The target is a bacterial BON domain-containing protein.

Target sequence: MADPADVEATKYLRREFNRRQIDVTQADLRVMHHVAYIRGSLKAYKGGPPDLRKECENIAGYLKQTGRVKDVVIDCSFRA

Starting minibinder sequence: SPEEVEEYARRFARAGDPDAFRNFLNHVEEEAEKPGFSRKSLRILERAARALYRDYRDDPEFMEALRRARRLIRRLS

Predicted structure:
């Protein structure tokens, strides 16, 4: 079941990671019922954020601050 | 393995956009300079381009990256 608002927020969530040179292909990034879920595994490409966990937390804060989502659940591993 | 390529490409199609494509292309270019480079990455790059083409063929930045990717694949194949 895909709420149109959740679908659009999911695209926004993925775009925020992609533009920061983060490899999301081993992760599951989606918004359901206005909550963003960041699951699976994240890895930064060369030139990406030096502290991936901190960057992930920064993205989460930004999404909540802008009202794109009500909350963010970070449940992923960070790979070197 | 062909299964790994297919799975990676499928995940890319789900989560990818022109930024993701450019990121992966840059990664493949970098890896191609190293010993043990796997041509599997070229197949993934080709599949990723195909998956994104329908949605992004009117995006100039994507199309530029696509031309870069095709030249790289031709050079390394």
């Amino acid at each position: 079941m895909a709420d149109p608002a959740d679908v659009e927020a999911t695209k926004y969530l993925r775009r925020e990671f992609n533009r920061r040179q983060i490899d999301v292909t081993q992760a599951d990034l989606r918004v359901m019922h206005h909550v963003a879920y960041i699951r699976g595994s994240l890895k930064a490409y060369k030139g990406g954020p030096p502290d991936l966990r901190k960057e992930c937390e920064n993205i989460a804060g930004y999404l909540k601050q802008t009202g794109r989502v009500k909350d963010v659940v970070i449940d992923c591993s960070f790979r070197a | 393995s062909p299964e790994e390529v297919e799975e990676y490409a499928r995940r890319f199609a789900r989560a990818g956009d022109p930024d993701a494509f450019r990121n992966f292309l840059n990664h493949v270019e970098e890896e191609a300079e190293k010993p043990g480079f796997s041509r599997k990455s070229l197949r993934i790059l080709e599949r990723a381009a195909r998956a994104l083409y329908r949605d992004y063929r009117d995006d100039p930045e994507f199309m530029e990256a696509l031309r870069r990717a095709r030249r790289l694949i031709r050079r390394l194949s």

All structures here were predicted, and every binding outcome was computed from them rather than measured.

## Candidate 1: Ala20Ile

Ala20Ile left the binder's predicted hold on the target far looser than that of the starting design. In the binder's second helix, Ala20 had rested against target Asn18; with isoleucine, no reliable binding arrangement emerged. The likely reading is that a methyl group fitted this spot and a larger, branched side chain did not.

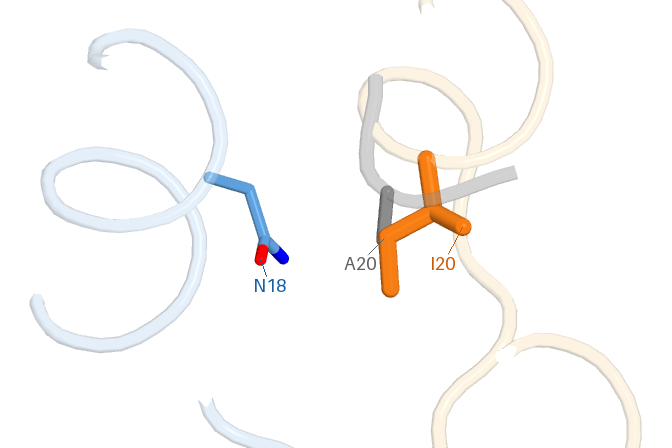
Ala20Ile beside target Asn18, with the old side chain in gray, the new one in orange and the target in blue. Throughout, dashed lines are the polar contacts of just the one model drawn; the text goes by what most predictions agree on, which may be fewer bonds.

## Candidate 2: Asn23Ile

The Asn23Ile variant was predicted to bind much less strongly than the starting design. Binder Asn23, in the second helix, had hydrogen-bonded to the backbone of target Asn18 and lain against target Gln21 and Tyr45. An isoleucine side chain cannot make that bond, which may be why the binder could no longer be placed with confidence.

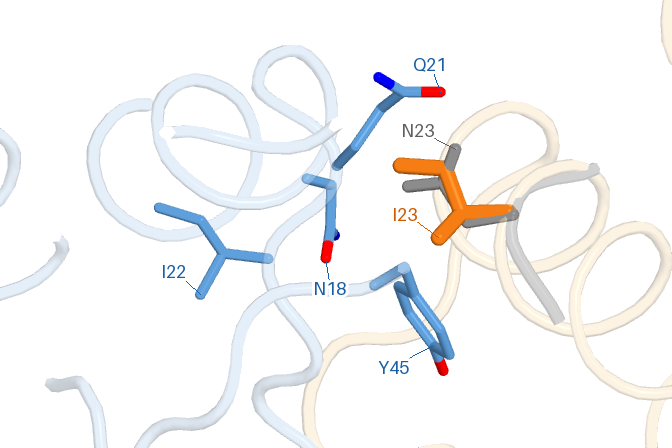
Asn23Ile laid onto the earlier design's pose, with target Asn18, Gln21, Ile22 and Tyr45.

## Candidate 3: Asn23Trp

As modelled, the Asn23Trp variant bound far less tightly than the starting design. Tryptophan offers a broad ring that might in principle stack on target Tyr45, but no convincing complex formed. It probably could not reproduce the compact asparagine's bond to the target backbone.

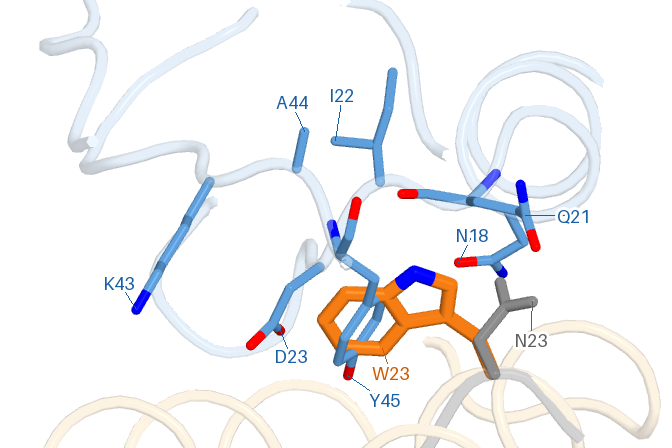
Asn23Trp superimposed on the earlier design's pose, among target residues including Asn18, Gln21 and Tyr45.

## Candidate 4: Ala15Gln

By the prediction, Ala15Gln likely enhanced binding over the starting design. Ala15, in the binder's first helix, had offered only a backbone hydrogen bond to target Asn18. Glutamine kept it, leaned on target Arg14 and hydrogen-bonded to the backbone of target Val24, Ala27 and Leu29.

An amide both donates and accepts hydrogen bonds, so it suits exposed main chain. That benefit apparently outweighed a new approach between like charges, binder Arg14 and target Arg30. The replacement was carried forward.

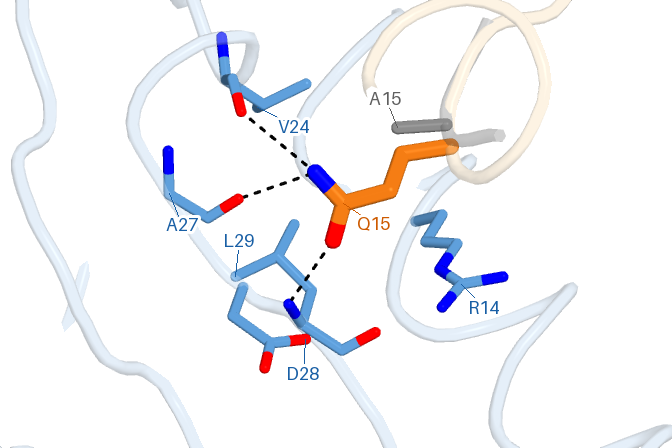
Ala15Gln with target Arg14, Val24, Ala27, Asp28 and Leu29.

## Candidate 5: Asn23Lys

With Asn23Lys, the binder was expected to bind far less avidly than the best design so far, which now carried Gln15. No dependable pose was found. Lysine is polar, but its long, charged side chain seemed a poor substitute for the short amide that had met the backbone of target Asn18.

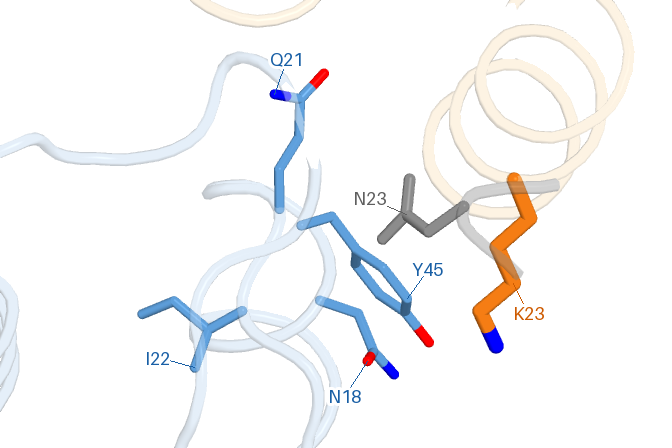
Asn23Lys with target Asn18, Gln21, Ile22 and Tyr45.

## Candidate 6: Arg14Phe

Arg14Phe made the computed grip much looser than that of the best design so far. The binder's Arg14, in the first helix, had made a backbone hydrogen bond to the target's own Arg14 while sitting near target Arg30. Phenylalanine removed the like charge and could in principle have kept the backbone bond, yet the binder's placement became uncertain. The contacts do not explain this loss.

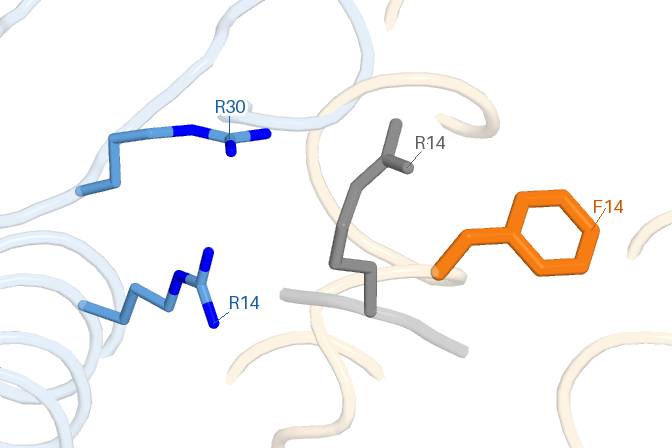
Binder Arg14Phe laid onto the earlier design's pose, with target Arg14 and Arg30.

## Candidate 7: Ala20Val

Predicted binding for the Ala20Val variant was far weaker than for the best design so far. The alanine's contact with target Asn18 gave way to a complex too uncertain to interpret. Valine is smaller than isoleucine, so even modest growth seemed too much, although both also branch close to the backbone and favor a helix less than alanine does.

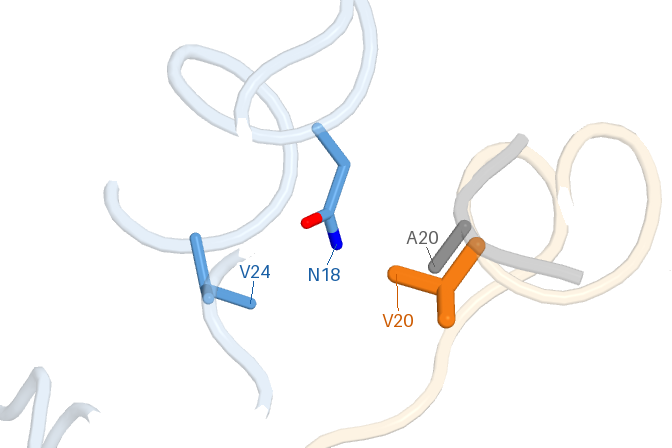
Ala20Val with target Asn18 and Val24.

## Candidate 8: Asp17Tyr

The Asp17Tyr variant bound much less tightly in the calculation than the best design so far. From the loop between the binder's first two helices, Asp17 had touched and hydrogen-bonded to target Asn18. Tyrosine yielded no trustworthy arrangement, perhaps because its hydroxyl lies too far out to stand in for a short carboxylate.

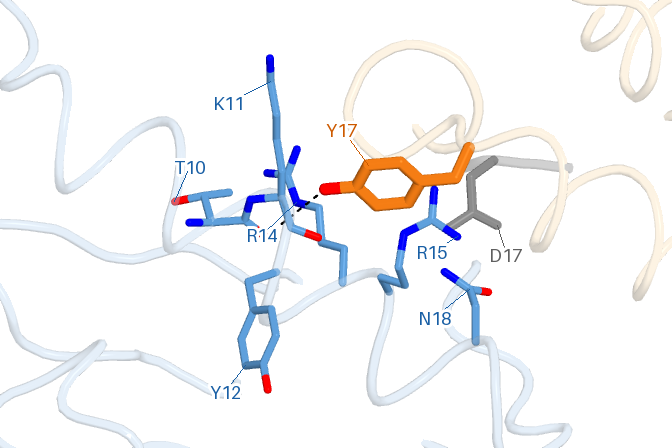
Asp17Tyr among target residues including Lys11, Arg14, Arg15 and Asn18.

## Candidate 9: Glu30Ala

Glu30Ala likely had little effect on binding, the model indicated, relative to the best design so far. Binder Glu30, in the second helix, had lain against target Lys46, whereas alanine made no lasting contact. That touch seemed to contribute little at this stage. The replacement was not kept.

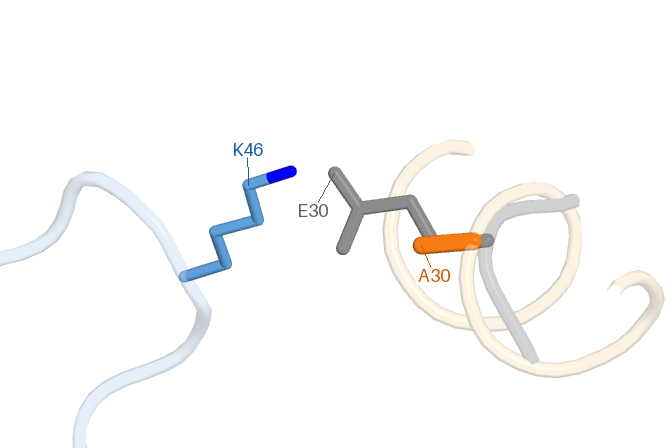
Glu30Ala beside target Lys46.

## Candidate 10: His27Gln

The binder with His27Gln was expected to bind more avidly than the best design so far. Glutamine, like histidine, rested on target Tyr45 from the second helix. The new contacts appeared elsewhere: binder Gln15 gained a hydrogen bond to target Arg14, and binder Glu30 a salt bridge with target Lys46. The more flexible side chain may have let the helices settle better. Gln27 was carried forward alongside Gln15.

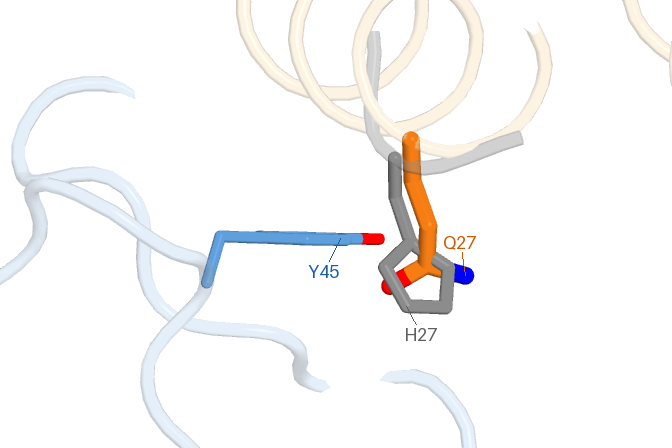
His27Gln beside target Tyr45.

## Candidate 11: Ala48Ile

Ala48Ile tightened the predicted hold compared with the best design so far. Neither residue at this third-helix position kept any contact with the target. Elsewhere, binder Arg11 came to lie against target Gln26, while binder Arg14 lost a salt bridge with target Asp28. These shifts do not clearly explain the gain; better packing within the binder is one possibility. Ile48 was kept with both glutamines.

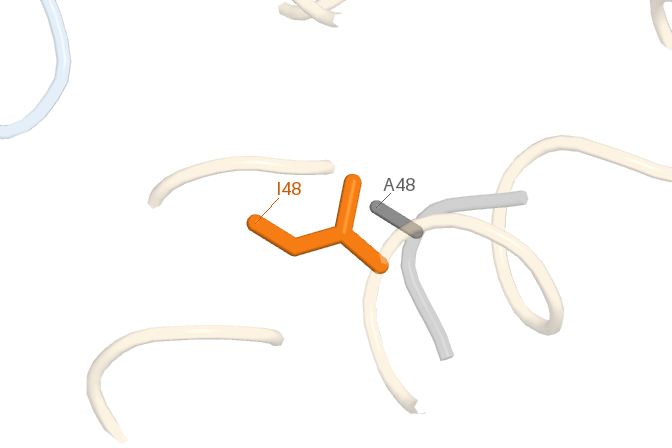
Ala48Ile, with no target residue near enough to be drawn.

## Candidate 12: Asn23Ile

Assessed on this updated background, the Asn23Ile variant was predicted to bind far less strongly than the best design so far. This time it docked, with isoleucine against target Arg19, Arg20, Gln21 and Tyr45, but without the bond to the backbone of target Asn18.

Binder Arg14 regained its salt bridge, Gln15 touched target Leu29, and binder Gln27 bonded to the backbone of target Lys46. Meanwhile binder Arg11 and Asp19 drew away from target Gln26 and Asn18, respectively. The added contacts apparently could not make up for the asparagine's hydrogen bond.

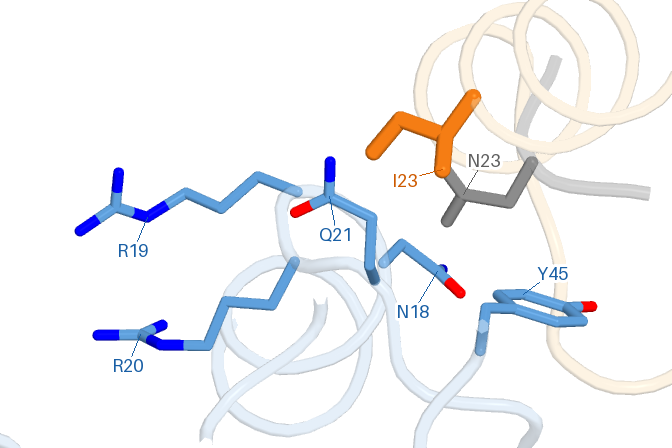
Asn23Ile with target Asn18, Arg19, Arg20, Gln21 and Tyr45.

## Candidate 13: Asn23Ala

As computed, the Asn23Ala variant bound far less tightly than the best design so far. Alanine still touched target Gln21 and Tyr45 but lost the bond to the backbone of target Asn18. Binder Arg14 recovered its salt bridge, while binder Arg11 left target Gln26 and binder Phe12 left target Thr25. Since small, branched, aromatic and charged replacements all fared badly, the missing amide is a better common explanation than crowding.

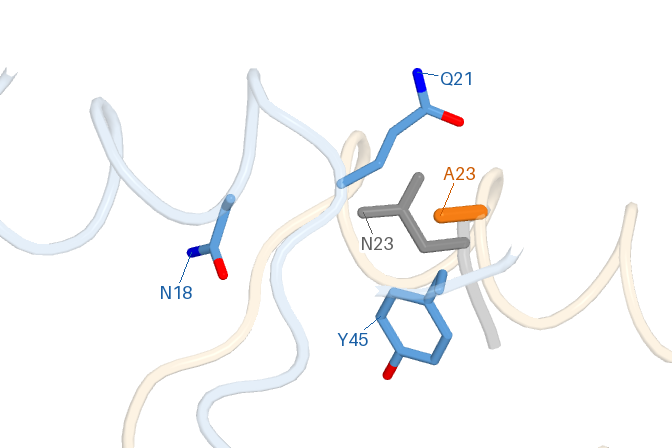
Asn23Ala with target Asn18, Gln21 and Tyr45.

## Candidate 14: Gln15Asn

According to the model, Gln15Asn likely diminished binding sharply against the best design so far. The shorter residue still hydrogen-bonded to target Arg14 and Asn18 and to the backbone of target Val24 and Ala27, but it merely touched target Leu29 instead of bonding to its backbone.

Binder Arg14 and Asn23 gained bonds to the backbone of target Ala27 and Arg20, respectively, and binder Asp19 lost contact with target Arg19. Glutamine's extra methylene probably supplied the reach that this site required.

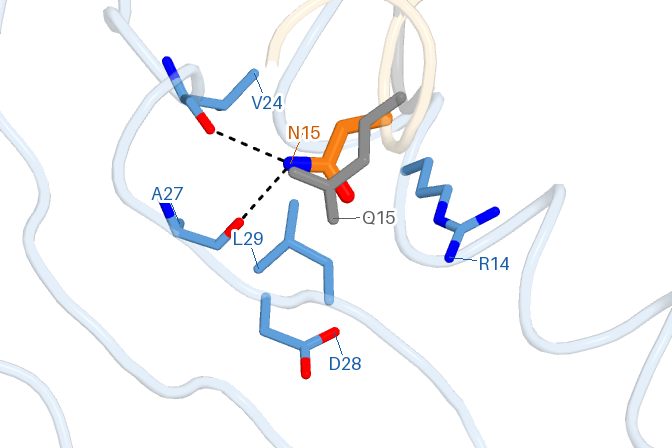
Gln15Asn with target Arg14, Val24, Ala27, Asp28 and Leu29.

## Candidate 15: Asp17Tyr

With Asp17Tyr, now alongside Gln27 and Ile48, the binder was expected to bind much less avidly than the best design so far. Once more, no credible complex emerged without the aspartate that had bonded to target Asn18. Losing a negative charge beside the target's arginine-rich helix may also have mattered.

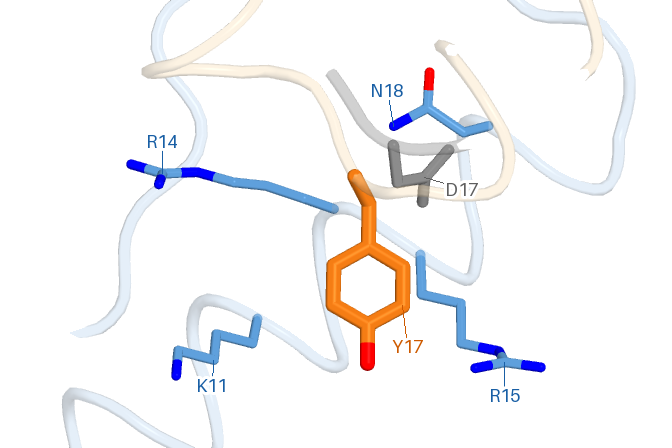
Asp17Tyr with target Lys11, Arg14, Arg15 and Asn18.

## Candidate 16: Arg11Asn

Arg11Asn left the modelled hold looser than that of the best design so far. From the first helix, binder Arg11 had stretched across target Thr25 and Gln26; asparagine only grazed Thr25, and binder Phe12 lost contact with it. Binder Lys34 also approached the like-charged target Lys46. Binder Arg14 gained a bond to the backbone of target Ala27 and a salt bridge with target Asp28, but these seemingly did not repay the lost packing.

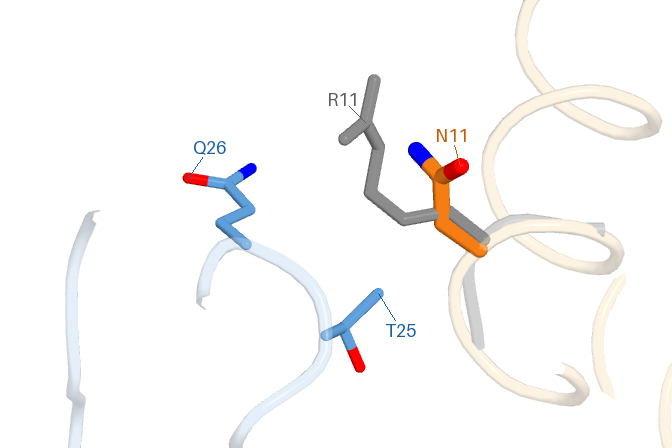
Arg11Asn with target Thr25 and Gln26.

## Candidate 17: Glu30Lys

The Glu30Lys variant was computed to bind far less strongly than the best design so far. Glutamate had formed a salt bridge with target Lys46, which the new lysine scarcely brushed. Binder Tyr8 gained a hydrogen bond to target Asp23, binder Asn23 one to the backbone of target Arg20, and binder Phe24 met target Tyr45, while binder Asp19 left target Arg19.

Because alanine had been tolerated here, charge repulsion is a plausible cause. Alanine was tried before the salt bridge appeared, however, so losing the bridge may also have counted.

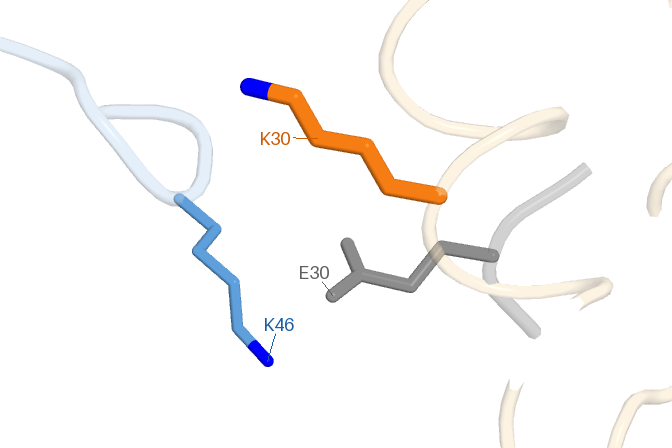
Glu30Lys beside target Lys46.

## Candidate 18: Phe12Tyr

In the prediction, the Phe12Tyr variant bound far less tightly than the best design so far. Binder Phe12, in the first helix, had pressed against target Thr25, and adding a hydroxyl left no well-defined binding mode. The ring may have occupied a snug space with neither room nor a partner for a polar group.

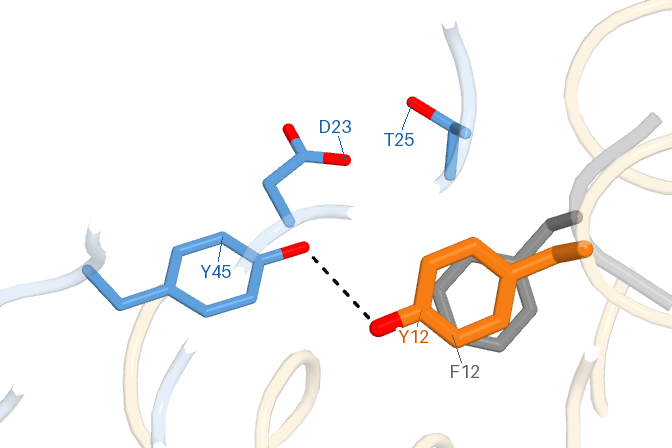
Phe12Tyr with target Asp23, Thr25 and Tyr45.

## Candidate 19: Ala20Tyr

Ala20Tyr likely weakened binding greatly, as modelled against the best design so far. Where alanine had sat against target Asn18, tyrosine gave no reliable complex. It lacks the near-backbone branching of valine and isoleucine, so excess size is the simplest inference covering all three.

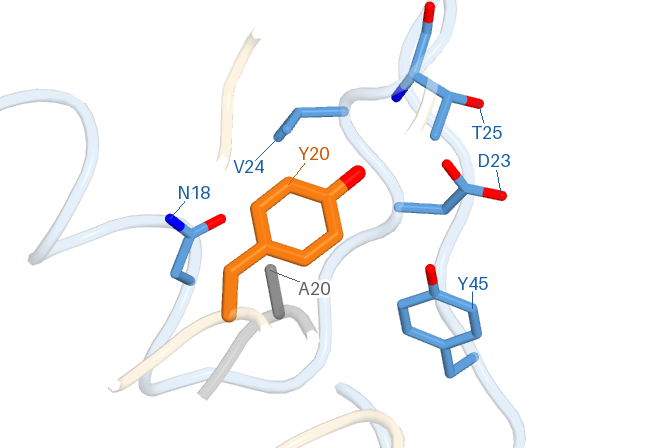
Ala20Tyr with target Asn18, Asp23, Val24, Thr25 and Tyr45.

## The final design

The best design overall was Ala15Gln + His27Gln + Ala48Ile. It was predicted to bind far better than the starting design, with a confidently modelled interface.

Final sequence: SPEEVEEYARRFARQGDPDAFRNFLNQVEEEAEKPGFSRKSLRILERIARALYRDYRDDPEFMEALRRARRLIRRLS

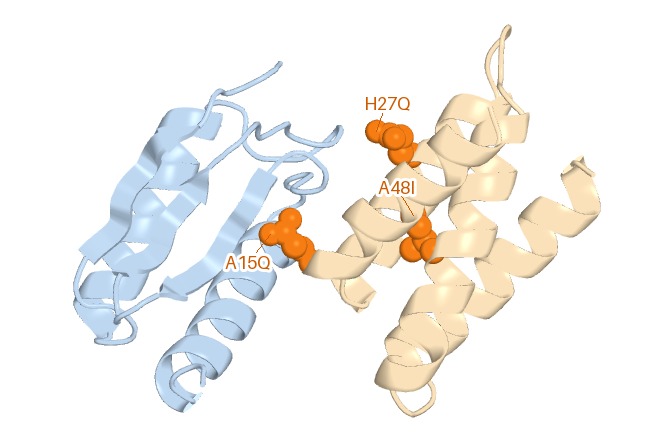
The whole final complex, with the target in pale blue, the binder in pale orange and the side chains that differ from the start as orange spheres.

## What this target wants from a binder

The predictions favor a close fit around target Asn18, flanked by amides that bond to the target's backbone. On the binder, that means aspartate at position 17, a small alanine at 20, asparagine at 23, and at 15 a glutamine long enough to bond to the main chain of target Val24, Ala27 and Leu29.

Around this core, they favor binder Tyr8, Phe12 and the long Arg11 against target Thr25, and binder Asp19 against target Asn18 and Arg19, although positions 8 and 19 were never varied. Glutamine is preferred to histidine at binder position 27, on target Tyr45, and binder Glu30 complements target Lys46. Binder Arg14 and Ile48 are also favored, for reasons the contacts leave unclear.

The changes to avoid, by these predictions, are extra bulk at binder position 20, loss of the amide at 23, shorter side chains at 11 or 15, tyrosine at 12 or 17, phenylalanine at 14, and a positive charge facing target Lys46.